The target is a bacterial S-adenosylmethionine decarboxylase.

Target sequence: MARDDYKRTEINGIKYYGKHLMLTAVACNENLLSIEKLSMFVKEMIPKIDMVSFGDLVIHRFGEGKEVGISAVQLIVTSAITIHTNDGARDMYLDVFSCKWYDENIIVDMVKEFFAPESMHVANVLRR

Starting minibinder sequence: QKVSPDDLGSADFSVPGRIEFFSLLLEQSEDPEQQENIRQVLKKLRKYKKKFDKEGPGAEANYILVVSYTWNKKGGTRFSVELLQ

Predicted starting complex, target first:
């Protein structure tokens, strides 16, 4: 008996569940130290990439010494967004996973606008 | 036809699709360092295509192609590709 087909994307005969963006932003400005700015960033990103939040944003400052930073998790209807930061380095680690297609360049542009990093590493993986 | 690094995320994710994308990007590039980077990316992609042709139909399904880039405020964009099993 065949299983139901729920995967939305097919490329060259391979079906994919979704897309995972992995973004590292290096040497960000002081907005990265702010729970309020990170909250605004997530809340503004979601409608810009045509997504819908699911539940409340979970965001907390944590750690001690060199490990101090902020972590955020936001469910979206089609999956999740996560952020981890380091205060001392001013580095941001952003993941966006969705089974609905999204334009990651919108996210890259928002990172540049909000946090003005000196550099970024951007990778995409299709999730089977 | 003109392409930009921004199109990478929406381009055809297959190895042939990536070869086409980076070939166009190489034609547009005026930076010798970027040209060399793109040539190395294309060399890897052509090697992967050769591997899939040798393994036969459906070979791509056994691998994950990861295409990534580093952007630098001062130095522009540098591309990388990896084939994962």
């Amino acid at each position: 008996m065949a299983r139901d087909d729920y995967k939305r994307t097919e490329i060259n005969g391979i079906k994919y569940y979704g897309k995972h963006l992995m973004l590292t932003a290096v040497a960000c400005n002081e907005n990265l130290l702010s729970i309020e700015k990170l909250s605004m960033f997530v809340k503004e990103m979601i409608p810009k990439i045509d997504m819908v939040s699911f539940g409340d944003l979970v965001i907390h400052r944590f750690g001690e010494g060199k490990e101090v930073g902020i972590s955020a998790v936001q469910l979206i209807v089609t999956s999740a967004i996560t952020i981890h930061t380091n205060d001392g380095a001013r580095d941001m680690y952003l993941d966006v996973f969705s089974c609905k297609w999204y334009d990651e360049n919108i996210i890259v542009d928002m990172v540049k606008e909000f946090f003005a990093p000196e550099s970024m590493h951007v990778a995409n993986v299709l999730r089977r | 036809q003109k392409v930009s690094p921004d199109d990478l995320g929406s381009a055809d994710f297959s190895v042939p699709g990536r070869i086409e994308f980076f070939s166009l990007l190489l034609e547009q590039s005026e930076d010798p360092e970027q040209q060399e980077n793109i040539r190395q990316v294309l060399k890897k992609l052509r090697k992967y295509k050769k591997k899939f042709d040798k393994e036969g139909p459906g070979a791509e399904a056994n691998y994950i192609l990861v295409v990534s880039y580093t952007w630098n405020k001062k130095g522009g964009t540098r591309f990388s590709v990896e084939l994962l099993q």

Everything said here about structure and binding comes from computational prediction rather than measurement.

## Step 1

Against the target, the G9A/E60D/Y69M form was predicted to perform worse than the starting design, which remained the current lead. In the binder's first helix, G9 had made a backbone hydrogen bond to target E104, whereas alanine packed against target D103 instead. In the binder's first strand, M69 kept the tyrosine's packing and backbone pairing with target V122, and loop position 60 stayed peripheral. The lost hydrogen bond may have outweighed a new one between binder D12 and target N12.

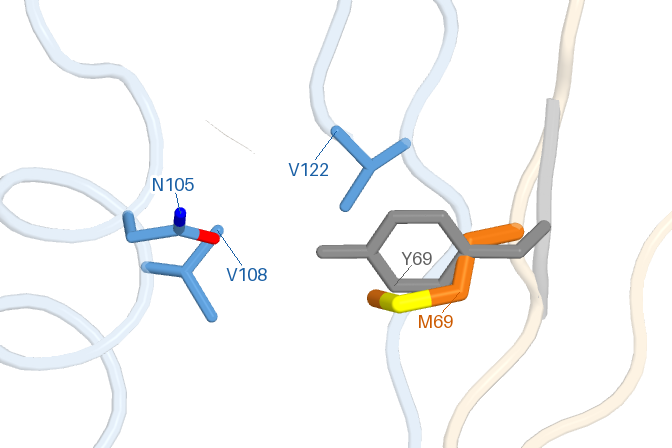
Y69M near target N105, V108 and V122, with the old side chain in gray, the new one in orange and target residues in blue. Each close-up shows one of several predicted models, with close polar atoms joined by dashes; some don't hold up in repeat predictions, and the text doesn't count them.

## Step 2

Under the I64T/L84F variant, the modelled interaction was essentially unaffected, and the lead stood. In the first strand, I64 had only grazed target V125, while the threonine, with its added hydroxyl, hydrogen-bonded to target R128. That bond brought no evident benefit. Position 84, in the second strand, had no lasting target contact as either residue.

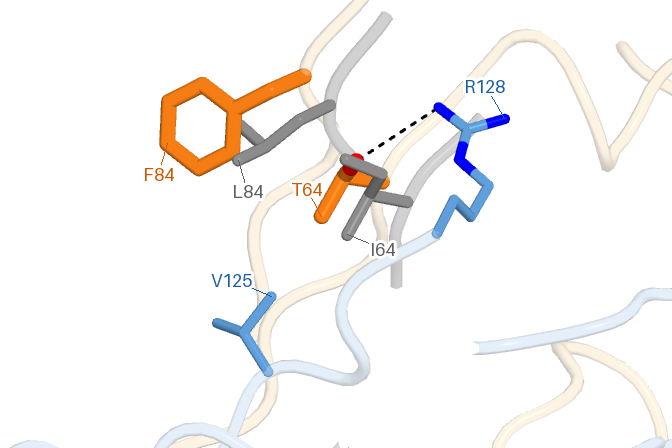
I64T and L84F, shown with target V125 and R128.

## Step 3

D7T with A61Q was evaluated for its effect on binding, and the computed call was neutral, leaving the lead unchanged. Q61 kept the loop's backbone hydrogen bond to target R128 but gave up the alanine's packing on target I14. In the first helix, position 7 lost a faint contact with target N105, and binder D6 lost its backbone bond to the same residue. These contacts seemed dispensable in this setting.

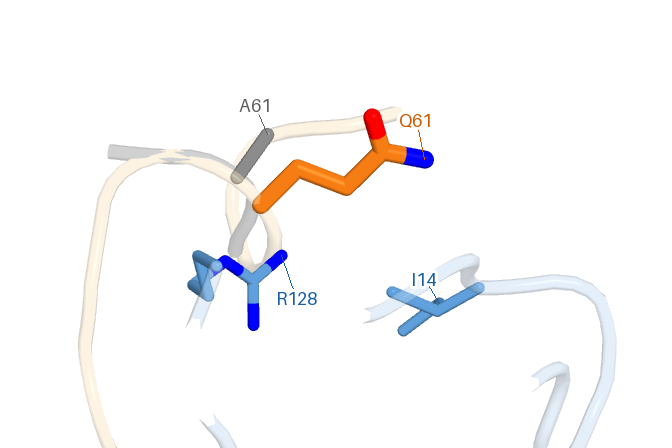
A61Q beside target I14 and R128.

## Step 4

For predicted binding, E60Q with Y69S was detrimental, and the pair was dropped. Serine preserved the backbone pairing with target V122 but no longer packed against it, while position 60 lost only glancing contacts. Serine was probably too short to cover the hydrophobic valine, which suggested that strand pairing alone was not enough here.

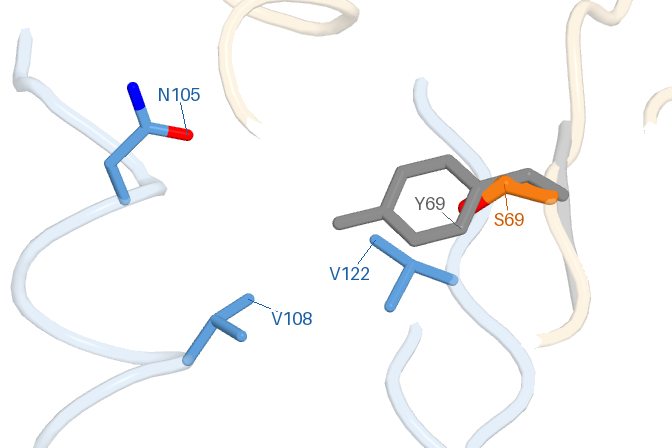
Y69S with target N105, V108 and V122.

## Step 5

Had the binder taken on A61K, Y69R and N72K, the expected result would have been little change in binding, so the lead was kept. K61 reproduced the alanine's contacts with target I14 and R128. R69 retained packing and pairing with target V122 and added a hydrogen bond to target N105, as suits a long aliphatic chain with a polar tip. K72, also in the first strand, packed on target S119, which the asparagine had only brushed. The additions gave no net gain.

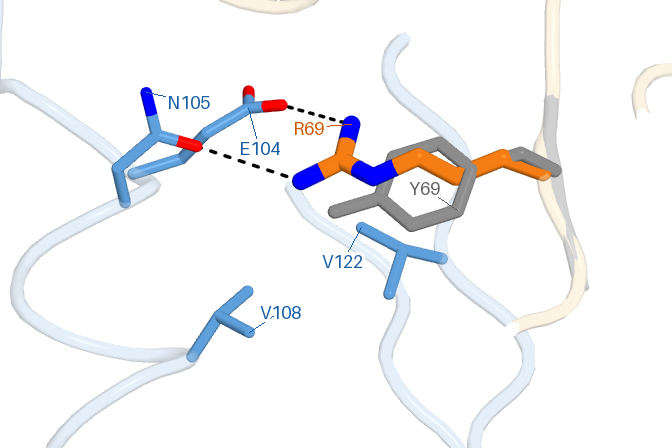
Y69R among target E104, N105, V108 and V122.

## Step 6

The F13Y/A61K/L84F form was predicted to outperform the current lead, and replaced it. In a binder loop, F13 had packed on target I11 and L126; tyrosine kept L126 and lay against target W101 and N124 in place of I11. A ring bearing a hydroxyl plausibly suited this partly polar surface. Position 61 kept its contacts, and position 84 still had none. Because A61K and L84F had each appeared in neutral combinations, F13Y was the likeliest contributor, although it was never tested alone.

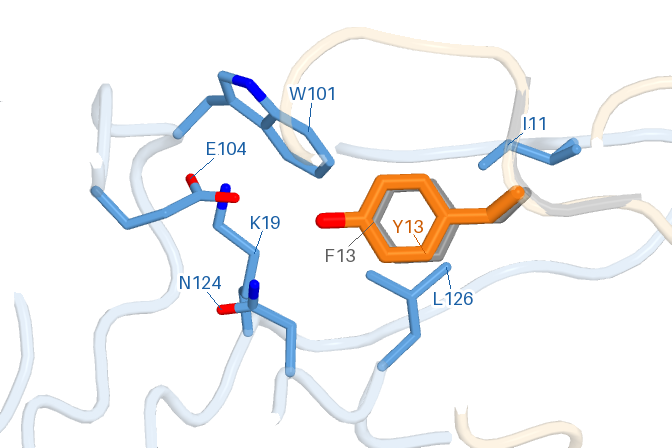
F13Y with target I11, K19, W101, E104, N124 and L126.

## Step 7

With R18Q, K61A and N72P, the modelled interaction was strongly disfavoured, and none was retained. The binder adopted a different pose. Position 61 lost target I14 and R128 and merely skimmed target Y16, position 72 left target S119, and position 18, in the second helix, remained out of contact. Proline lacks a backbone NH and fits poorly in strands, so it may have distorted the binding strand.

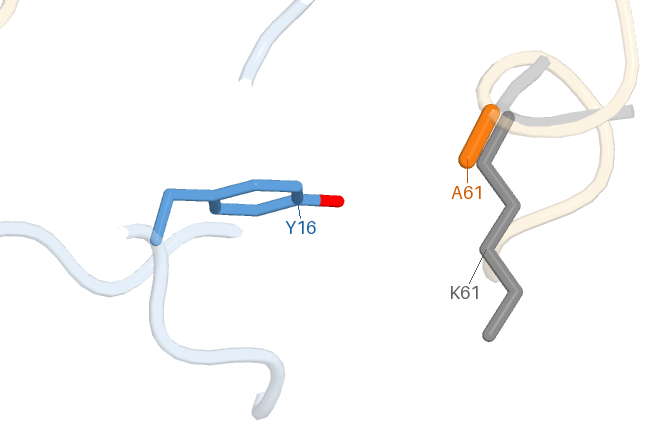
K61A near target Y16, with the old binder superimposed on the new pose.

## Step 8

N62D, Y63W and W71F were assessed together, and the computed verdict was strongly unfavorable, so the lead stood. W71, in the first strand, had packed on target K112, S119 and M120. Phenylalanine kept the backbone pairing with M120 but traded S119 for target V108. In the loop before the strand, W63 lost the tyrosine's backbone bond to target R128, and position 62 stayed marginal. Either the smaller ring or the loosened loop could have been responsible, and a new bond from binder K73 to the backbone of target A116 did not compensate.

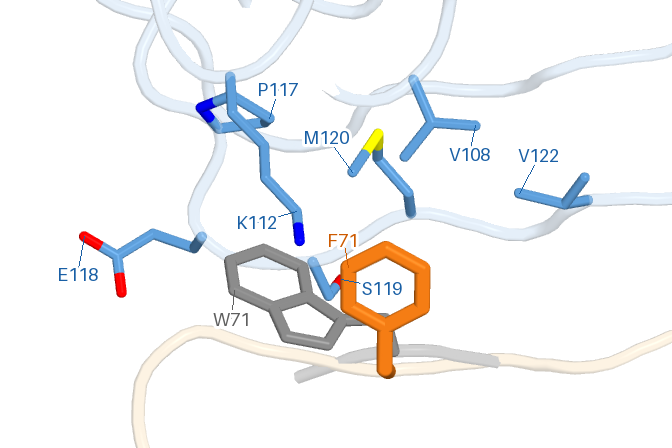
W71F with target V108, K112 and the stretch from P117 to M120.

## Step 9

The combination of S14E, Y69F and T70Y was predicted to be detrimental to binding and was set aside. Loop residue S14 had hydrogen-bonded to target N12; glutamate packed on target I11 instead, and binder Y13 shifted from target N124 toward K19. F69 preserved the contacts with target V122, while Y70 packed on target S119, where threonine had scarcely met the neighbouring M120 and H121. The disturbed loop was a plausible cause.

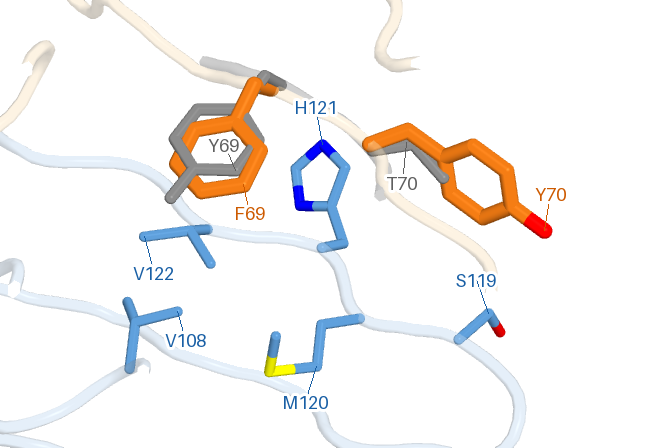
Y69F and T70Y along target S119 to V122.

## Step 10

Adopting V66F, W71L and K73L was expected to bring a large loss of binding, and the lead was retained. Leucine at 71 kept the backbone pairing with target M120 but none of the tryptophan's packing. In the loop after the strand, L73 still paired with target E118 but exchanged the lysine's salt bridge and packing there for contact with target P117. Strand residue F66 spread beyond target V125 to M22 and A123, apparently too little to offset losing both a broad ring and a charge pair.

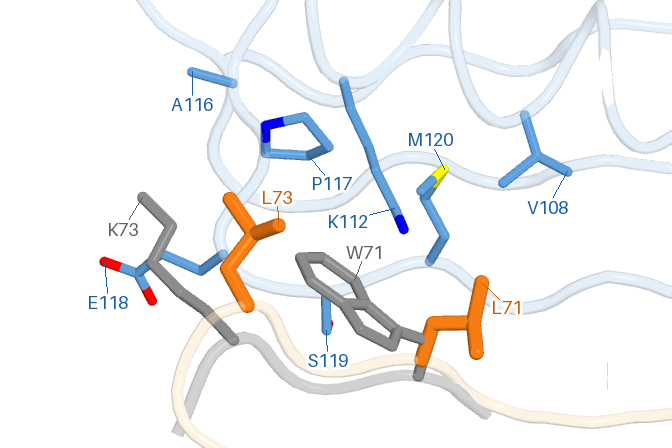
W71L and K73L with target K112 and the stretch from A116 to M120.

## Step 11

In the predictions, the E60G/N62I form fell short of the current lead and was discarded. In this comparison E60 packed on target I14 and made a backbone bond to target R128, whereas glycine made no stable contact. Binder K61 lost its hold on I14 and R128, and binder Y63 its bond to R128, while position 62 remained marginal. Glycine's flexibility may have loosened the whole loop.

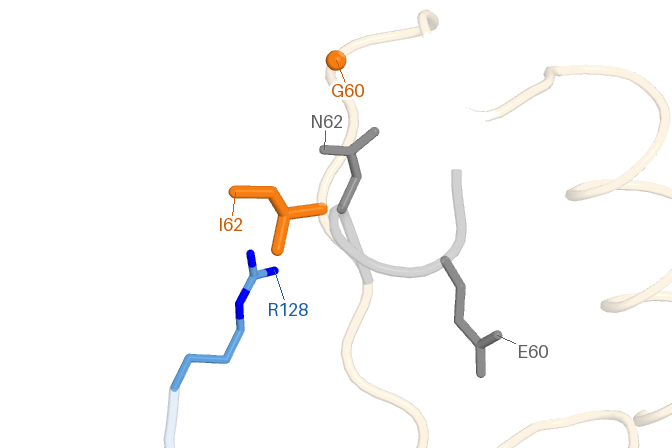
E60G and N62I near target R128, with the old binder overlaid on the new pose.

## Step 12

Under Y69R and G76P, the computed interaction was favoured, and this variant became the current lead. Arginine kept the tyrosine's packing and pairing with target V122 and also reached a target helix, forming a hydrogen bond to N105 and a salt bridge with E104. Binder S68 gained packing on target H121. P76 made no steady contact but may have stiffened its loop. Since Y69R had been part of a neutral set in step 5, the gain could not be assigned to arginine alone.

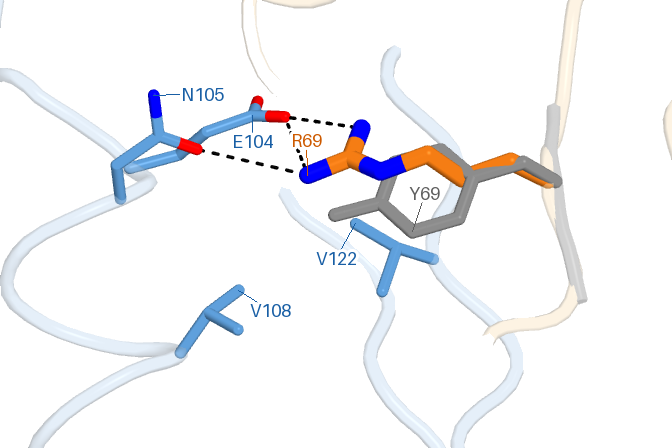
Y69R with target E104, N105, V108 and V122.

## Step 13

D6E, K61A and R69Y were evaluated jointly, and the predicted effect was strongly unfavorable, so none was kept. Positions 6 and 61 held their contacts. Tyrosine still packed on target V122 but lost the arginine's links to target E104 and N105. Further along, binder S68 lost its packing on target H121, and binder K73 its pairing and packing with target E118. These losses probably outweighed new contacts made by binder Y13 and E60.

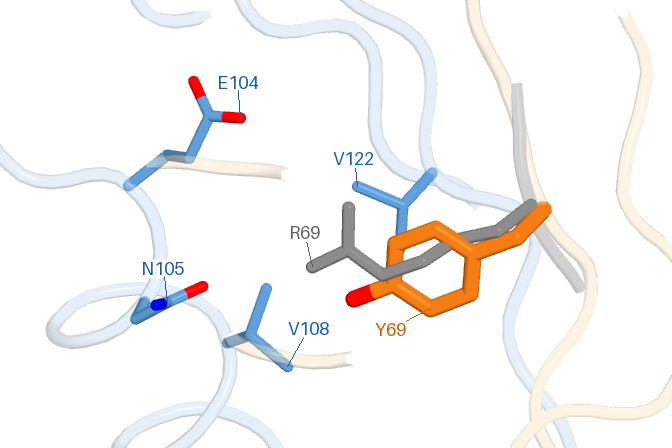
R69Y beside target E104, N105, V108 and V122.

## Step 14

For modelled binding, the set P16A, I64T and V81A was beneficial, and it gave the next lead. Position 16, in the second helix, and position 81, in the second strand, had no steady target contact before or after, and T64 only grazed target V125. Elsewhere, binder D6 packed on target N105 and binder G9 bonded through its backbone to target E104, while R69 lost its salt bridge. The mutated residues' own contacts did not explain the gain, which may have come from a better-seated first helix.

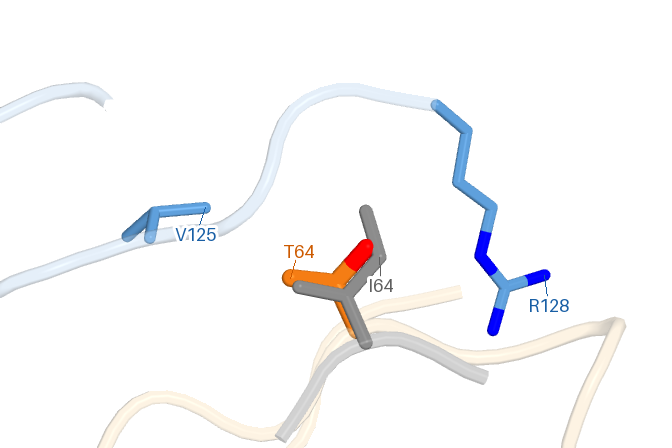
I64T near target V125 and R128.

## Step 15

Were the binder to carry V66I and W71T, the predicted result would be a loss of binding, so the lead stayed. Isoleucine packed on target V125 as valine had. Threonine kept the backbone pairing with target M120 but surrendered all the tryptophan's packing on target K112, P117, S119 and M120. As with leucine in step 10, a smaller side chain seemed unable to span this patch.

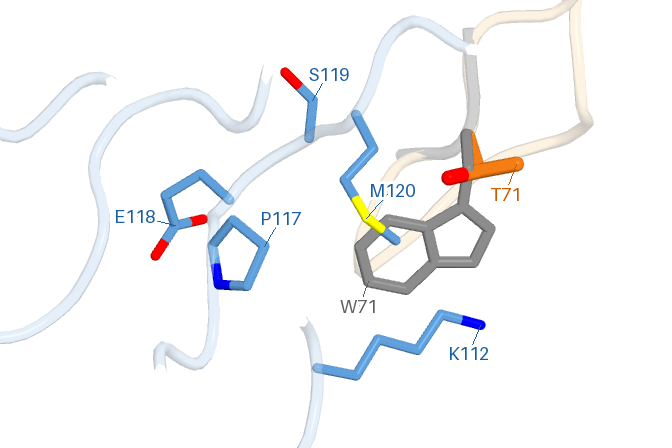
W71T with target K112 and the stretch from P117 to M120.

## Step 16

The E60L/T70E form was computed to perform worse than the current lead and was not carried forward. L60 packed on target N12 and made a backbone bond to target R128, which the glutamate had only brushed in this model. Position 70 stayed peripheral. Although binder R69 regained its salt bridge and Y13 bonded to target N124, the binder lost D6 packing on target N105, the G9 bond to target E104 and S68 packing on target H121. These indirect losses may have mattered more.

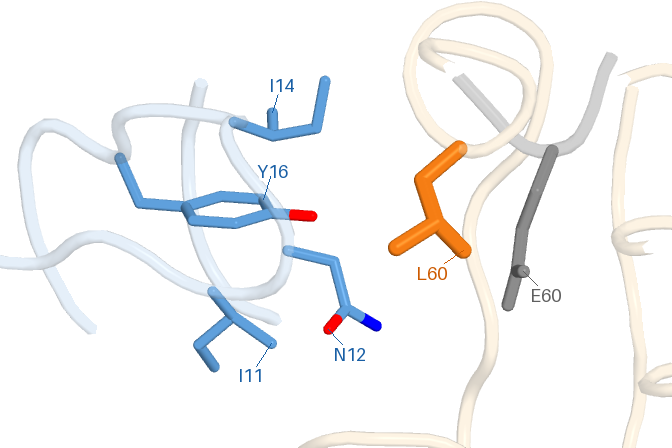
E60L near target I11, N12, I14 and Y16.

## Step 17

Under D12V, V66S and R69Y, the predicted interaction was heavily disfavoured, and the lead held. Serine at 66 gave up the valine's packing on target V125, tyrosine at 69 lost the hydrogen bond to target N105, and loop position 12 remained marginal. Binder D6, G9 and S68 slipped as in step 16. Additions elsewhere, including backbone pairing of binder V67 with target N124, apparently could not replace the lost contacts.

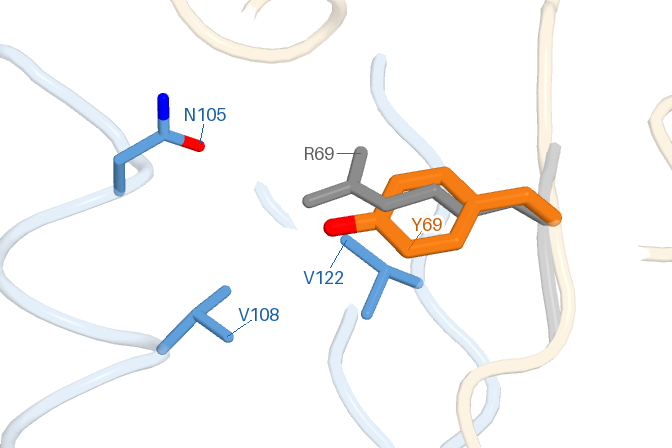
R69Y with target N105, V108 and V122.

## Step 18

S10A, S68A and T70S were examined together, and the computed call was strongly unfavorable, leaving the lead in place. Alanine at 68 still packed on target A123 but, having no hydroxyl, lost the serine's hydrogen bond to target H121, along with its packing there. S70 packed on H121 instead, and helix position 10 lost its faint contacts. Binder G9 also lost its bond to target E104, and W71 its packing on target S119. The S68 hydroxyl may have helped to position the strand.

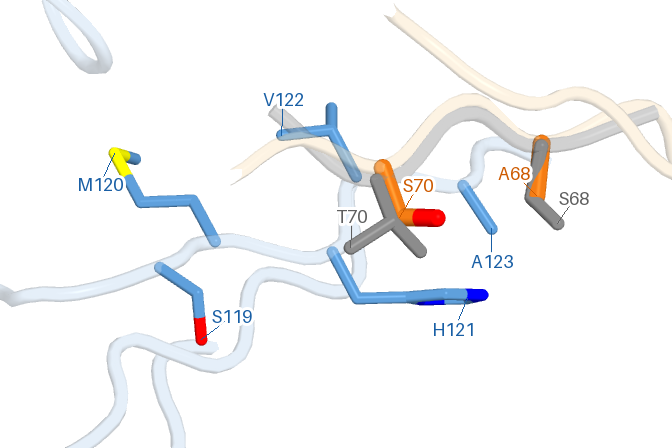
S68A and T70S along target S119 to A123.

## Step 19

For predicted binding, the trio Y13N, R69A and W71F was severely detrimental and was rejected. Y13 had packed on target N124 and L126, R69 had joined target V122 and N105, and W71 had covered target K112, P117, S119 and M120. With all three made smaller, the binder could not be placed with confidence, so neither new contacts nor individual effects could be read.

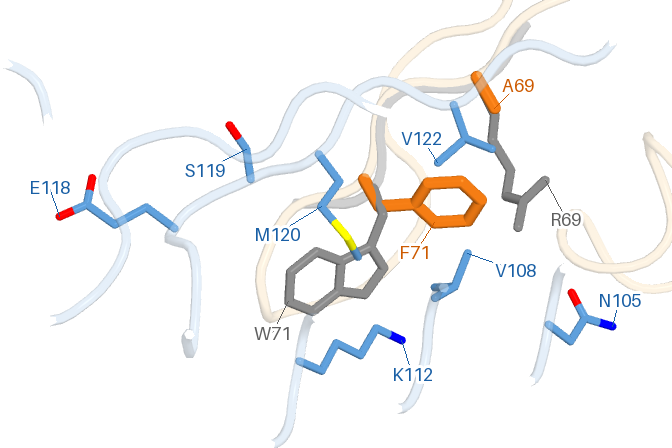
W71F and R69A with target N105, V108, K112, E118, S119, M120 and V122.

## What the predictions favor

The best design was the lead from step 14, carrying F13Y, P16A, A61K, I64T, Y69R, G76P, V81A and L84F. It was predicted to bind far better than the starting design, with a confidently modelled interface.

Final sequence: QKVSPDDLGSADYSVAGRIEFFSLLLEQSEDPEQQENIRQVLKKLRKYKKKFDKEGPGAEKNYTLVVSRTWNKKGPTRFSAELFQ

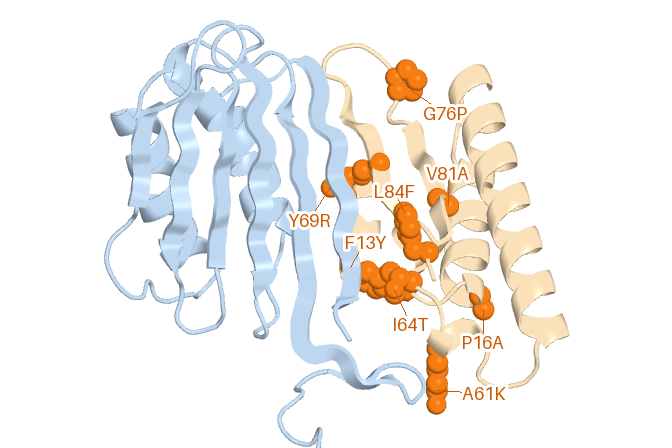
The whole final complex, with the target in pale blue, the binder in pale orange and the side chains that differ from the start as orange spheres.

The predictions favor a binder strand paired with the target's strand, through backbone bonds from binder positions 69, 71 and 73 to target V122, M120 and E118. Side chains have to support that pairing. Position 71 does best with tryptophan, broad enough to cover target K112, P117, S119 and M120. At 69, arginine both packs on target V122 and reaches N105, although its salt bridge to E104 appears optional. Lysine at 73 complements target E118, serine at 68 offers a hydroxyl to target H121, and a hydrophobic residue at 66 covers target V125.

Around the strand, the models favor tyrosine at 13 against target N124 and L126, binder D6 and G9 seated on target N105 and E104, and a loop that presents the backbone of K61 and Y63 to target R128.

Most mutations were tested in groups, so the cautions are inferences. They argue against a smaller residue at 71, serine at 66, a short side chain at 69, removal of the S68 hydroxyl or K73 charge, proline at 72 and glycine at 60. New contacts at the periphery did not make up for such changes in predicted binding.